Engineer: The target is a bacterial DnaJ domain-containing protein: MPVPSRDADAYAVLGVEPSASQDEIRRAYRRRVRDAHPDMGGSADAFQAVRDAFEAVGDPESRARYERTRVR

The starting nanobody, numbered sequentially along its chain, is: QVQLQESGGGLVQAGGSLRLSCAASGSTDGIFYMGWYRQAPGKEREQVAGILDDGTTKYADSVKGRFTISRDNDTVYLQMNSLKPEDTAVYYCAAAKFSDTPPDYIEHYWGQGTQVTVSS

Backbone model:
């Protein structure tokens, strides 16, 4: 069984507050995708982390699930 | 859908210059990245230069100081100066776009390529 990511904070990866609106999360994701793009000097690990964070909190249903399991 | 059309390739003597163009058409809203790549025979495709929608650029070390990427609306250019025989390749334009359906996926598009041949 894979060990869950206990130190990941999707909001920190996206550079937003945990109280951010879905629109703020989407804009932050789009900005971070640009910054982390491998062809612009970013790393594959950073790029994947940004995408994973958006999958966790990028829509209300996923975000609700993330918040229930999140370690403060 | 996005279509990318390259132009400007050809045969040039070493030390010469060429300017490549790539016009994007179709549903171009959401394109955040455009770039130039090249593939020589028997080699893997490599990035030459990239440009973001905010104007930020990046170049491969092998072309820094000789090539300049620029963008005007939905057209990206590659000014290639001081050309060398090792620059001989098919040059491809590429774009990355945020999709609308499904939202926020990243779509990638490629042109058909234009041949650049640098003779000694």
């Amino acid at each position: 069984m894979p060990v869950p990511s206990r130190d990941a904070d999707a909001y920190a990866v996206l550079g937003v507050e945990p109280s951010a609106s879905q629109d703020e999360i989407r804009r932050a994701y789009r900005r971070r995708v640009r910054d982390a793009h491998p062809d612009m000097g970013g790393s594959a690990d950073a790029f994947q982390a940004v995408r994973d964070a958006f999958e966790a909190v990028g829509d209300p249903e996923s975000r609700a699930r993330y918040e229930r399991t999140r370690v403060r | 859908q996005v279509q990318l059309q390259e132009s400007g390739g050809g045969l040039v003597q070493a030390g010469g210059s060429l300017r490549l163009s790539c016009a994007a058409s179709g549903s171009t809203d959401g394109i955040f990245y455009m770039g130039w790549y090249r593939q020589a025979p028997g080699k893997e495709r490599e990035q030459v230069a990239g440009i973001l929608d905010d104007g930020t650029t990046k170049y491969a070390d092998s072309v820094k100081g000789r090539f300049t990427i620029s963008r005007d609306n939905d057209t990206v250019y590659l000014q290639m100066n001081s050309l060398k025989p090792e620059d001989t390749a098919v040059y491809y334009c590429a774009a990355a776009k945020f999709s609308d359906t499904p939202p926020d996926y990243i779509e990638h598009y490629w042109g058909q390529g234009t041949q650049v041949t640098v003779s000694s």

Analyst: All structures and binding outcomes here come from computed predictions of the interface, not from measurements.

Engineer: The first step makes Y33A in CDR1 and S99E in CDR3. Tyr33 rests against the target's Asp39 and Met40, while Ser99 only brushes its Arg30. Would this variant be predicted to bind less well than the starting design, our reference?

Analyst: No, about as well, so the reference stays. Ala33 just grazes target Asp39, and Glu99 finds no lasting partner. New contacts elsewhere, including a hydrogen bond from binder His108 to target His37, may offset the missing ring.

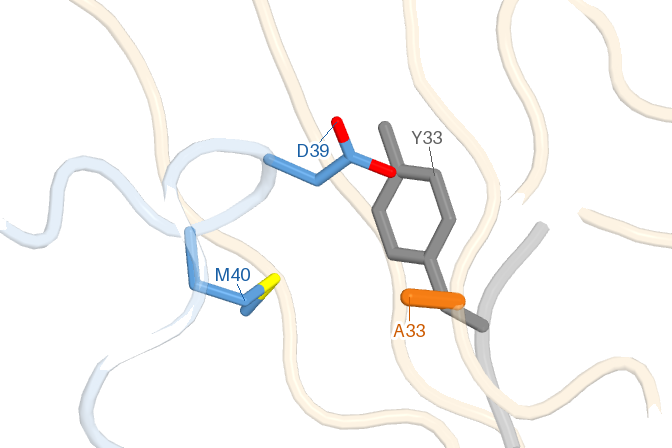
Y33A beside target Asp39 and Met40, with the old side chain gray, the new one orange and target residues blue. In every panel, a dashed line is a polar contact in that particular model; some don't hold up in repeat predictions, and the text doesn't count them.

Engineer: Next come D53Y and S99Q. Asp53, in CDR2, forms a salt bridge with target Arg34, and Ser99 is marginal. Is affinity likely to be gained or lost?

Analyst: Likely lost, by a wide margin, and the model cannot place the binder reliably. Tyrosine cannot replace the charge pairing with the arginine, a plausible cause, though Gln99 may contribute.

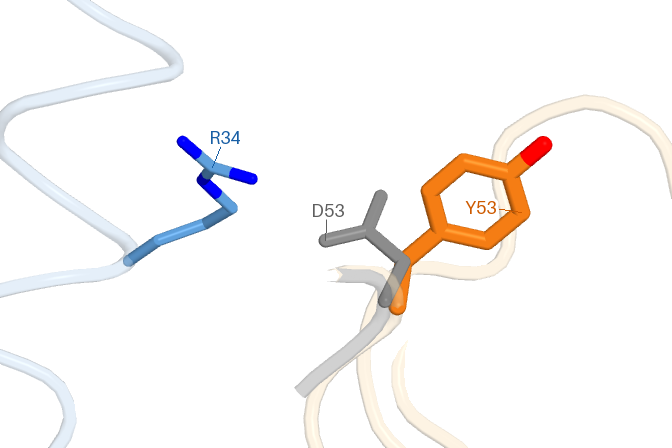
D53Y beside target Arg34.

Engineer: Lys58 in CDR2 lies against target Met40 and Gly41. Is predicted binding preserved with K58F?

Analyst: No, it's reduced. Phe58 touches the same two residues, so the contacts don't explain the drop. This target loop may suit a flexible, charged side chain better than a rigid ring.

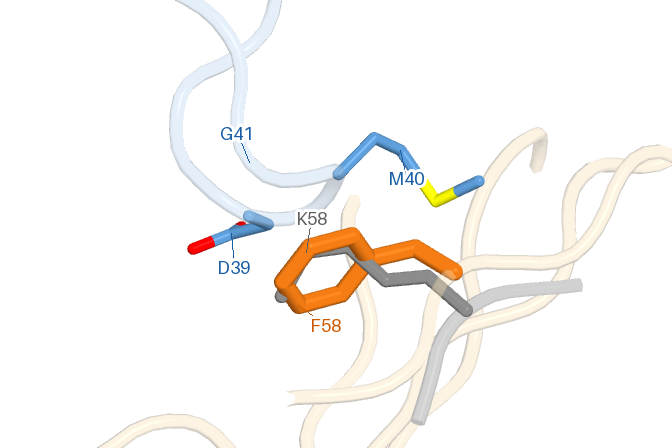
K58F with target Asp39, Met40 and Gly41.

Engineer: Now D104G and Y105D, in CDR3. Asp104 has salt bridges to target Arg26 and Arg30, contact with Phe54 and a backbone hydrogen bond to Tyr29. Binder Tyr105 has no consistent partner. Is predicted binding up, down or flat?

Analyst: Up, and this pair enters the reference. Gly104 keeps only the backbone bond, Asp105 has no regular contact, and binder Phe98 now reaches target Arg34. Those salt bridges seem dispensable. Glycine may let the loop settle better, but the two changes can't be separated.

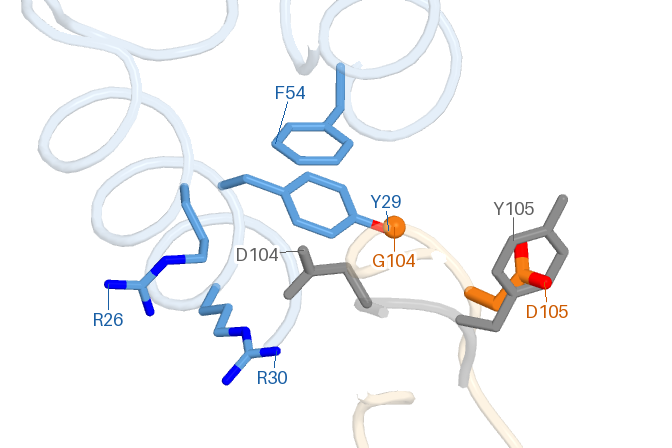
D104G and Y105D with target Arg26, Tyr29, Arg30 and Phe54.

Engineer: Take L52E with S99N. Leu52 in CDR2 leans on target Met40, and Ser99 still skims target Arg30. What happens to predicted affinity?

Analyst: It falls steeply, with no dependable bound arrangement. A carboxylate is probably a poor substitute for leucine against a hydrophobic methionine, though Asn99 could share the blame.

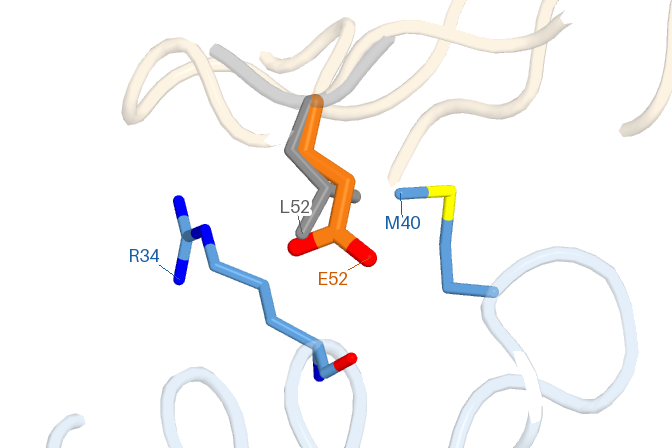
L52E, overlaid on the reference pose, with target Arg34 and Met40.

Engineer: In CDR3, Pro103 lightly touches target Tyr29 and Phe54, and Ile106 sits against target Val33 and Phe47. Do P103G and I106L favor or disfavor predicted binding?

Analyst: They favor it, and both are carried forward. Gly103 grazes target Phe54, Gly58 and Asp59, while Leu106 keeps the same hydrophobic partners. With contacts so similar, a freer backbone or a better-fitting branch is only a guess.

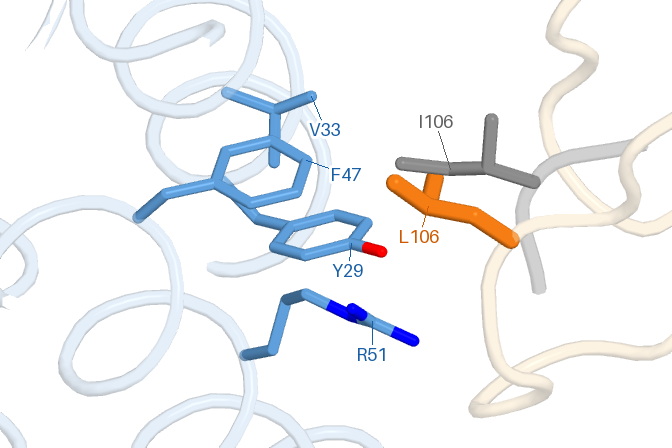
I106L with target Tyr29, Val33, Phe47 and Arg51.

Engineer: Then Y33K and G103A. Tyr33 now lies against target His37, Asp39 and Met40, and Gly103 has those light contacts. Would you expect weaker binding than the reference?

Analyst: Yes, far weaker, and the predicted placement is uncertain. Alanine at 33 was tolerated earlier, so losing the ring is an incomplete explanation. Lysine may fit poorly there, or the added methyl at 103 may restrict the loop.

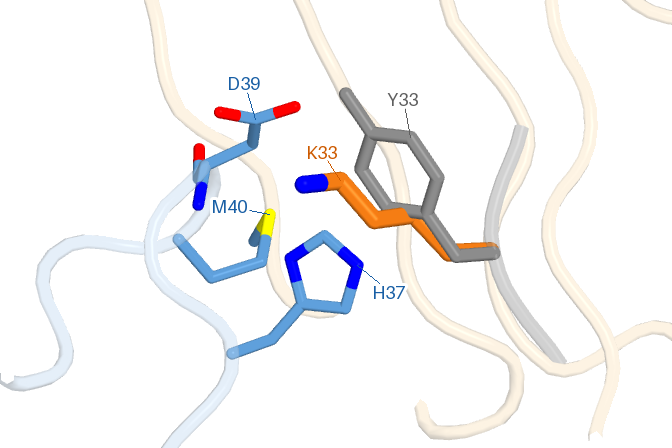
Y33K, overlaid on the reference pose, with target His37, Asp39 and Met40.

Engineer: K58F returns on the current reference, where Lys58 still meets target Met40 and Gly41. Is a gain or a loss of affinity likely?

Analyst: A large loss is predicted, this time without a trustworthy complex. The change has now hurt on its own in two backgrounds, suggesting that the ring is ill suited to this spot.

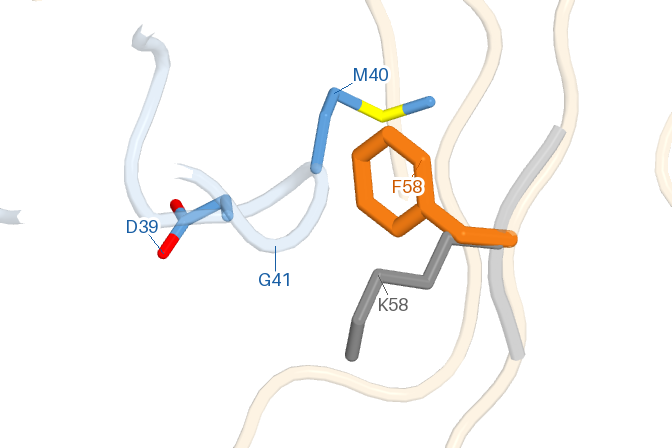
K58F, overlaid on the reference pose, with target Asp39, Met40 and Gly41.

Engineer: Ala96, at the base of CDR3, only just reaches target His37. Does A96D preserve predicted binding?

Analyst: It preserves and improves it, and joins the reference. Asp96 hydrogen-bonds to that histidine, probably because it adds reach and a polar acceptor. Binder Leu106 also gains contact with target Arg51, while binder Tyr33 loses target Asp39.

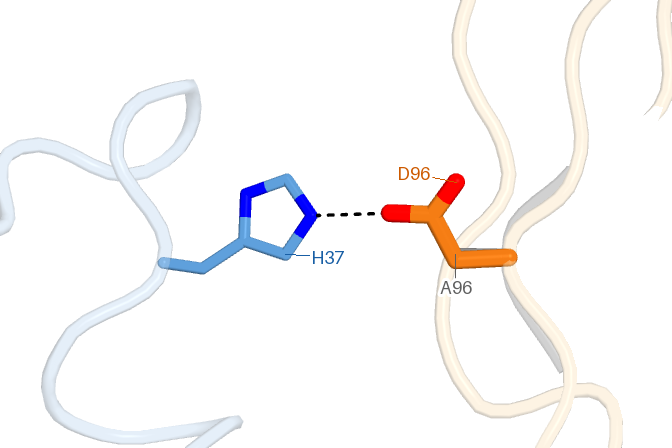
A96D beside target His37.

Engineer: The next step pairs Y33F with K58F. Tyr33 contacts target His37 and Met40, and Lys58 contacts target Met40 and Gly41. Up, down or flat in the prediction?

Analyst: Sharply down, with no credible docking. K58F could account for that by itself, so we learn little about the hydroxyl of Tyr33.

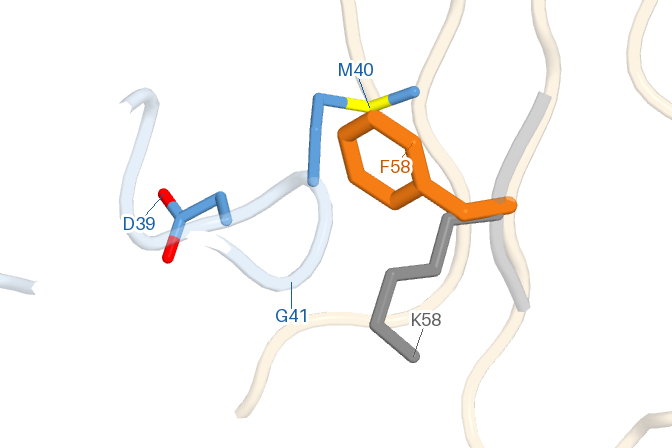
K58F, overlaid on the reference pose, near target Asp39, Met40 and Gly41.

Engineer: Consider T101Y and H108R in CDR3. Thr101 has no stable contact, and His108 just brushes target Arg51. How does predicted affinity respond?

Analyst: It rises, and this variant becomes the reference. Tyr101 hydrogen-bonds to target Asp59, and Arg108 forms a salt bridge with target Asp39. Binder Asp105 now engages target Tyr29 and Arg51, and binder Tyr33 regains target Asp39. Both longer side chains seem to reach acidic partners, though neither can be credited alone.

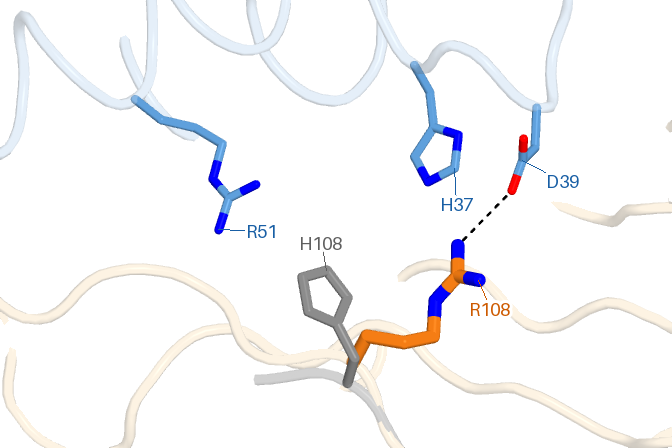
H108R with target His37, Asp39 and Arg51.

Engineer: Now F32H and L106F. Phe32 in CDR1 covers target Val33, Arg34 and His37. Leu106 contacts target Val33, Phe47 and Arg51, and its backbone hydrogen-bonds to Tyr29. Does the model favor or disfavor this pair for binding?

Analyst: It disfavors it. His32 hydrogen-bonds to target Arg34 but loses the other partners, and Phe106 keeps only target Phe47. Both lose target Val33, so the new polar bond probably can't repay the lost hydrophobic fit.

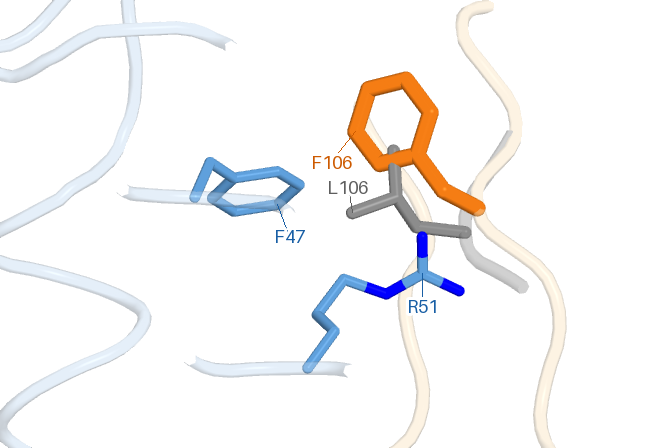
L106F with target Phe47 and Arg51, the old binder overlaid on the new pose.

Engineer: What about F32S and F98D? Phe32 has those same contacts, and Phe98 in CDR3 spans target Tyr29, Arg30, Val33 and Arg34. Would predicted binding be weaker than the reference?

Analyst: Yes, much weaker. Ser32 makes no lasting contact. Asp98 hydrogen-bonds to target Tyr29 and forms a salt bridge with Arg51, but the binder's framework residues Tyr37 and Gln47 lose their packing against target Asp39. Removing both rings likely strips the hydrophobic cover from the target helix.

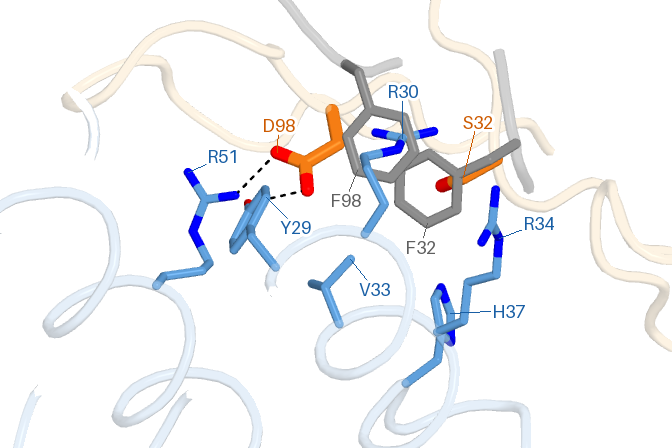
F98D and F32S with target Tyr29, Arg30, Val33, Arg34, His37 and Arg51.

Engineer: Next are T56K and G104D. Thr56 in CDR2 touches target Met40, and Gly104 skims target Tyr29 and Phe54. Is affinity likely to grow or shrink?

Analyst: Likely neither; it probably holds, and the reference stays. Lys56 and Asp104 keep the same contacts, though binder Tyr101 loses its bond to target Asp59. Aspartate returns without its salt bridges and with little apparent cost, so glycine at 104 looks optional here.

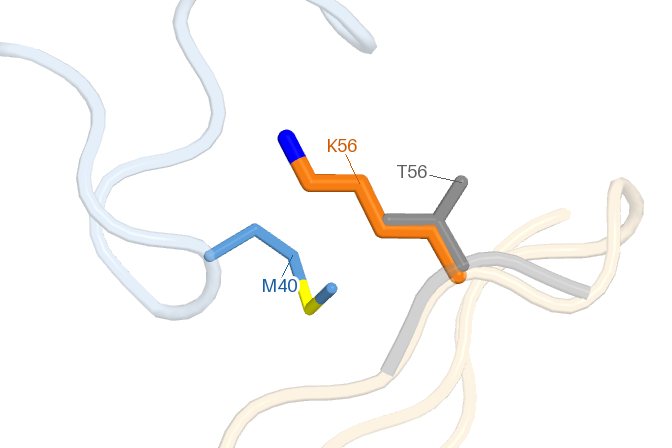
T56K beside target Met40.

Engineer: Gly50 in CDR2 has only a faint contact with target Met40. Is binding expected to survive G50P intact?

Analyst: No, the prediction is lower. Pro50 presses against that methionine and binder Tyr33 gains a hydrogen bond to target Asp39, but binder Lys58 loses target Gly41. Proline may distort the strand, outweighing the added contact.

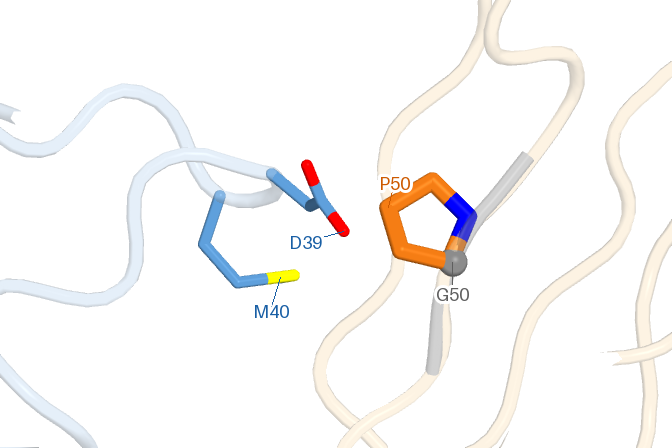
G50P with target Asp39 and Met40.

Engineer: F98I changes only the residue spanning target Tyr29, Arg30, Val33 and Arg34. Is predicted binding up, down or flat?

Analyst: Far down. Ile98 merely grazes target Tyr29, Val33, Phe47 and Arg51. Binder Tyr101 and Asp105 lose their hydrogen bonds, and a new salt bridge from binder Asp100 to target Arg30 doesn't compensate. Hydrophobicity alone seems insufficient; the broad, flat ring probably positions the whole loop.

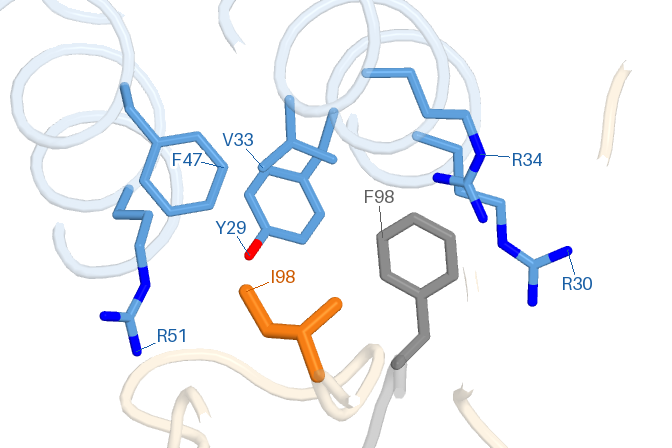
F98I with target Tyr29, Arg30, Val33, Arg34, Phe47 and Arg51.

Engineer: Take T56I and G103D. Thr56 rests on target Met40, and Gly103 passes close to target Phe54 and Gly58. How does predicted affinity move?

Analyst: It falls a long way. Ile56 hardly reaches the methionine, Asp103 only brushes target Phe54, and binder Tyr101 and Asp105 again lose their hydrogen bonds. As with G103A, the loop may need glycine's freedom, but neither substitution comes alone.

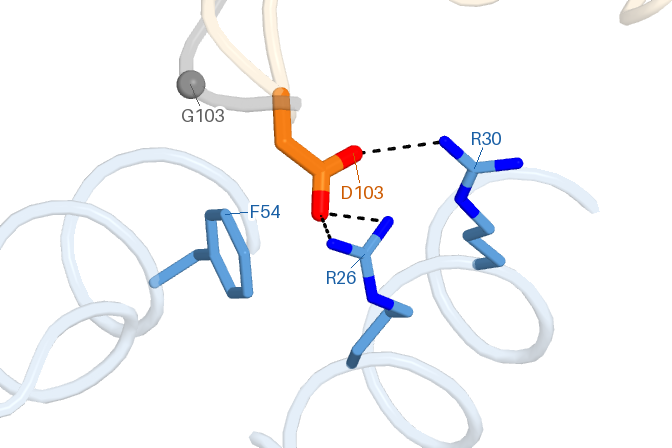
G103D with target Arg26, Arg30 and Phe54, the old binder overlaid on the new pose.

Engineer: Now F98S and L106P. Phe98 lies along the target helix from Tyr29 to Arg34, and Leu106 meets target Tyr29, Val33, Phe47 and Arg51. Does this favor or disfavor modelled binding?

Analyst: It strongly disfavors it. Ser98 just skims target Tyr29, and Pro106 has no persistent partner. Binder Pro102 picks up contacts around target Phe54, but two hydrophobic anchors are gone, the likely cause.

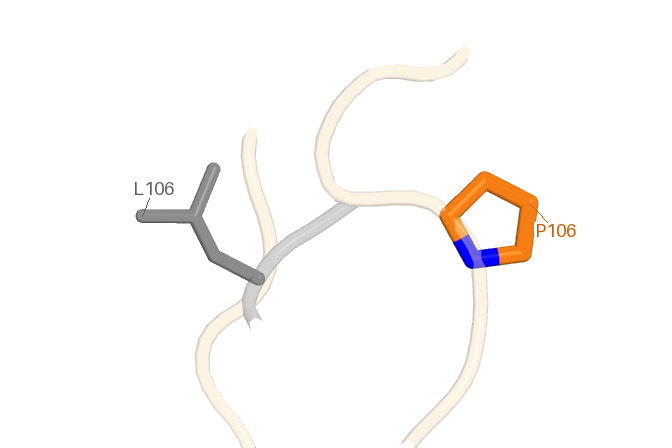
L106P, with the old binder overlaid on the new pose and no target residue close enough to draw.

Engineer: Then Y33E and F98Y. Tyr33 contacts target His37, Asp39 and Met40, and Phe98 contacts target Tyr29, Arg30, Val33 and Arg34. Would this be expected to bind less well than the reference?

Analyst: Yes, far less well, and no binding geometry is convincing. Glu33 may repel target Asp39, or the extra hydroxyl at 98 may not fit; the pair leaves that open.

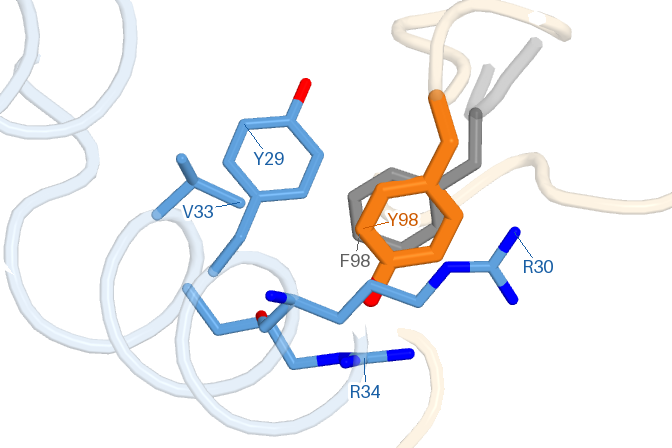
F98Y, overlaid on the reference pose, with target Tyr29, Arg30, Val33 and Arg34.

Engineer: Which design is best overall?

Analyst: The one carrying A96D, T101Y, P103G, D104G, Y105D, I106L and H108R, all in CDR3. It is predicted to bind far better than the start, with a confidently modelled interface.

Its sequence is: QVQLQESGGGLVQAGGSLRLSCAASGSTDGIFYMGWYRQAPGKEREQVAGILDDGTTKYADSVKGRFTISRDNDTVYLQMNSLKPEDTAVYYCAADKFSDYPGGDLERYWGQGTQVTVSS

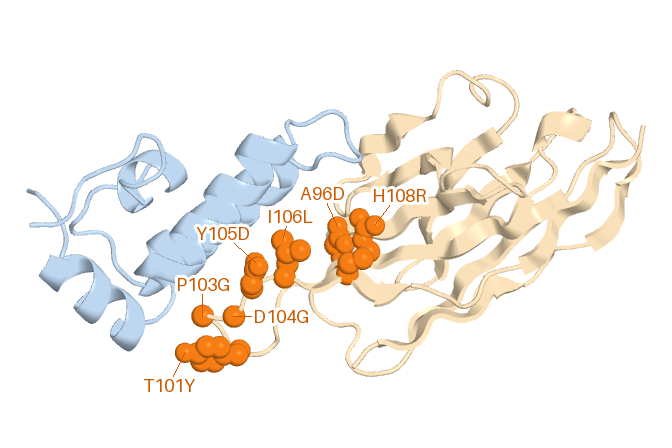
The final complex, with the target pale blue, the binder pale orange and side chains that differ from the start as orange spheres.

Engineer: What does this target want from a binder?

Analyst: The predictions favor hydrophobic cover around target Val33, from binder Phe32, Phe98 and Leu106, with the clearest evidence for the ring at 98. At the target's Met40, they favor keeping binder Leu52, Lys58 and a small Gly50, with Tyr33 alongside.

Polar partners surround this core. Binder Asp53 pairs with target Arg34, Asp96 with His37, Tyr101 with Asp59, and Asp105 with Tyr29 and Arg51. Binder Tyr37, Gln47 and Arg108 all hold target Asp39. Glycine at 103 also appears helpful.

The predictions argue against phenylalanine at 58, proline at 50, and smaller or polar replacements for the hydrophobic anchors, even when these add a hydrogen bond or salt bridge. Less certainly, since those changes came in pairs, they discourage charges at 33 or 52 and losing the acid at 53.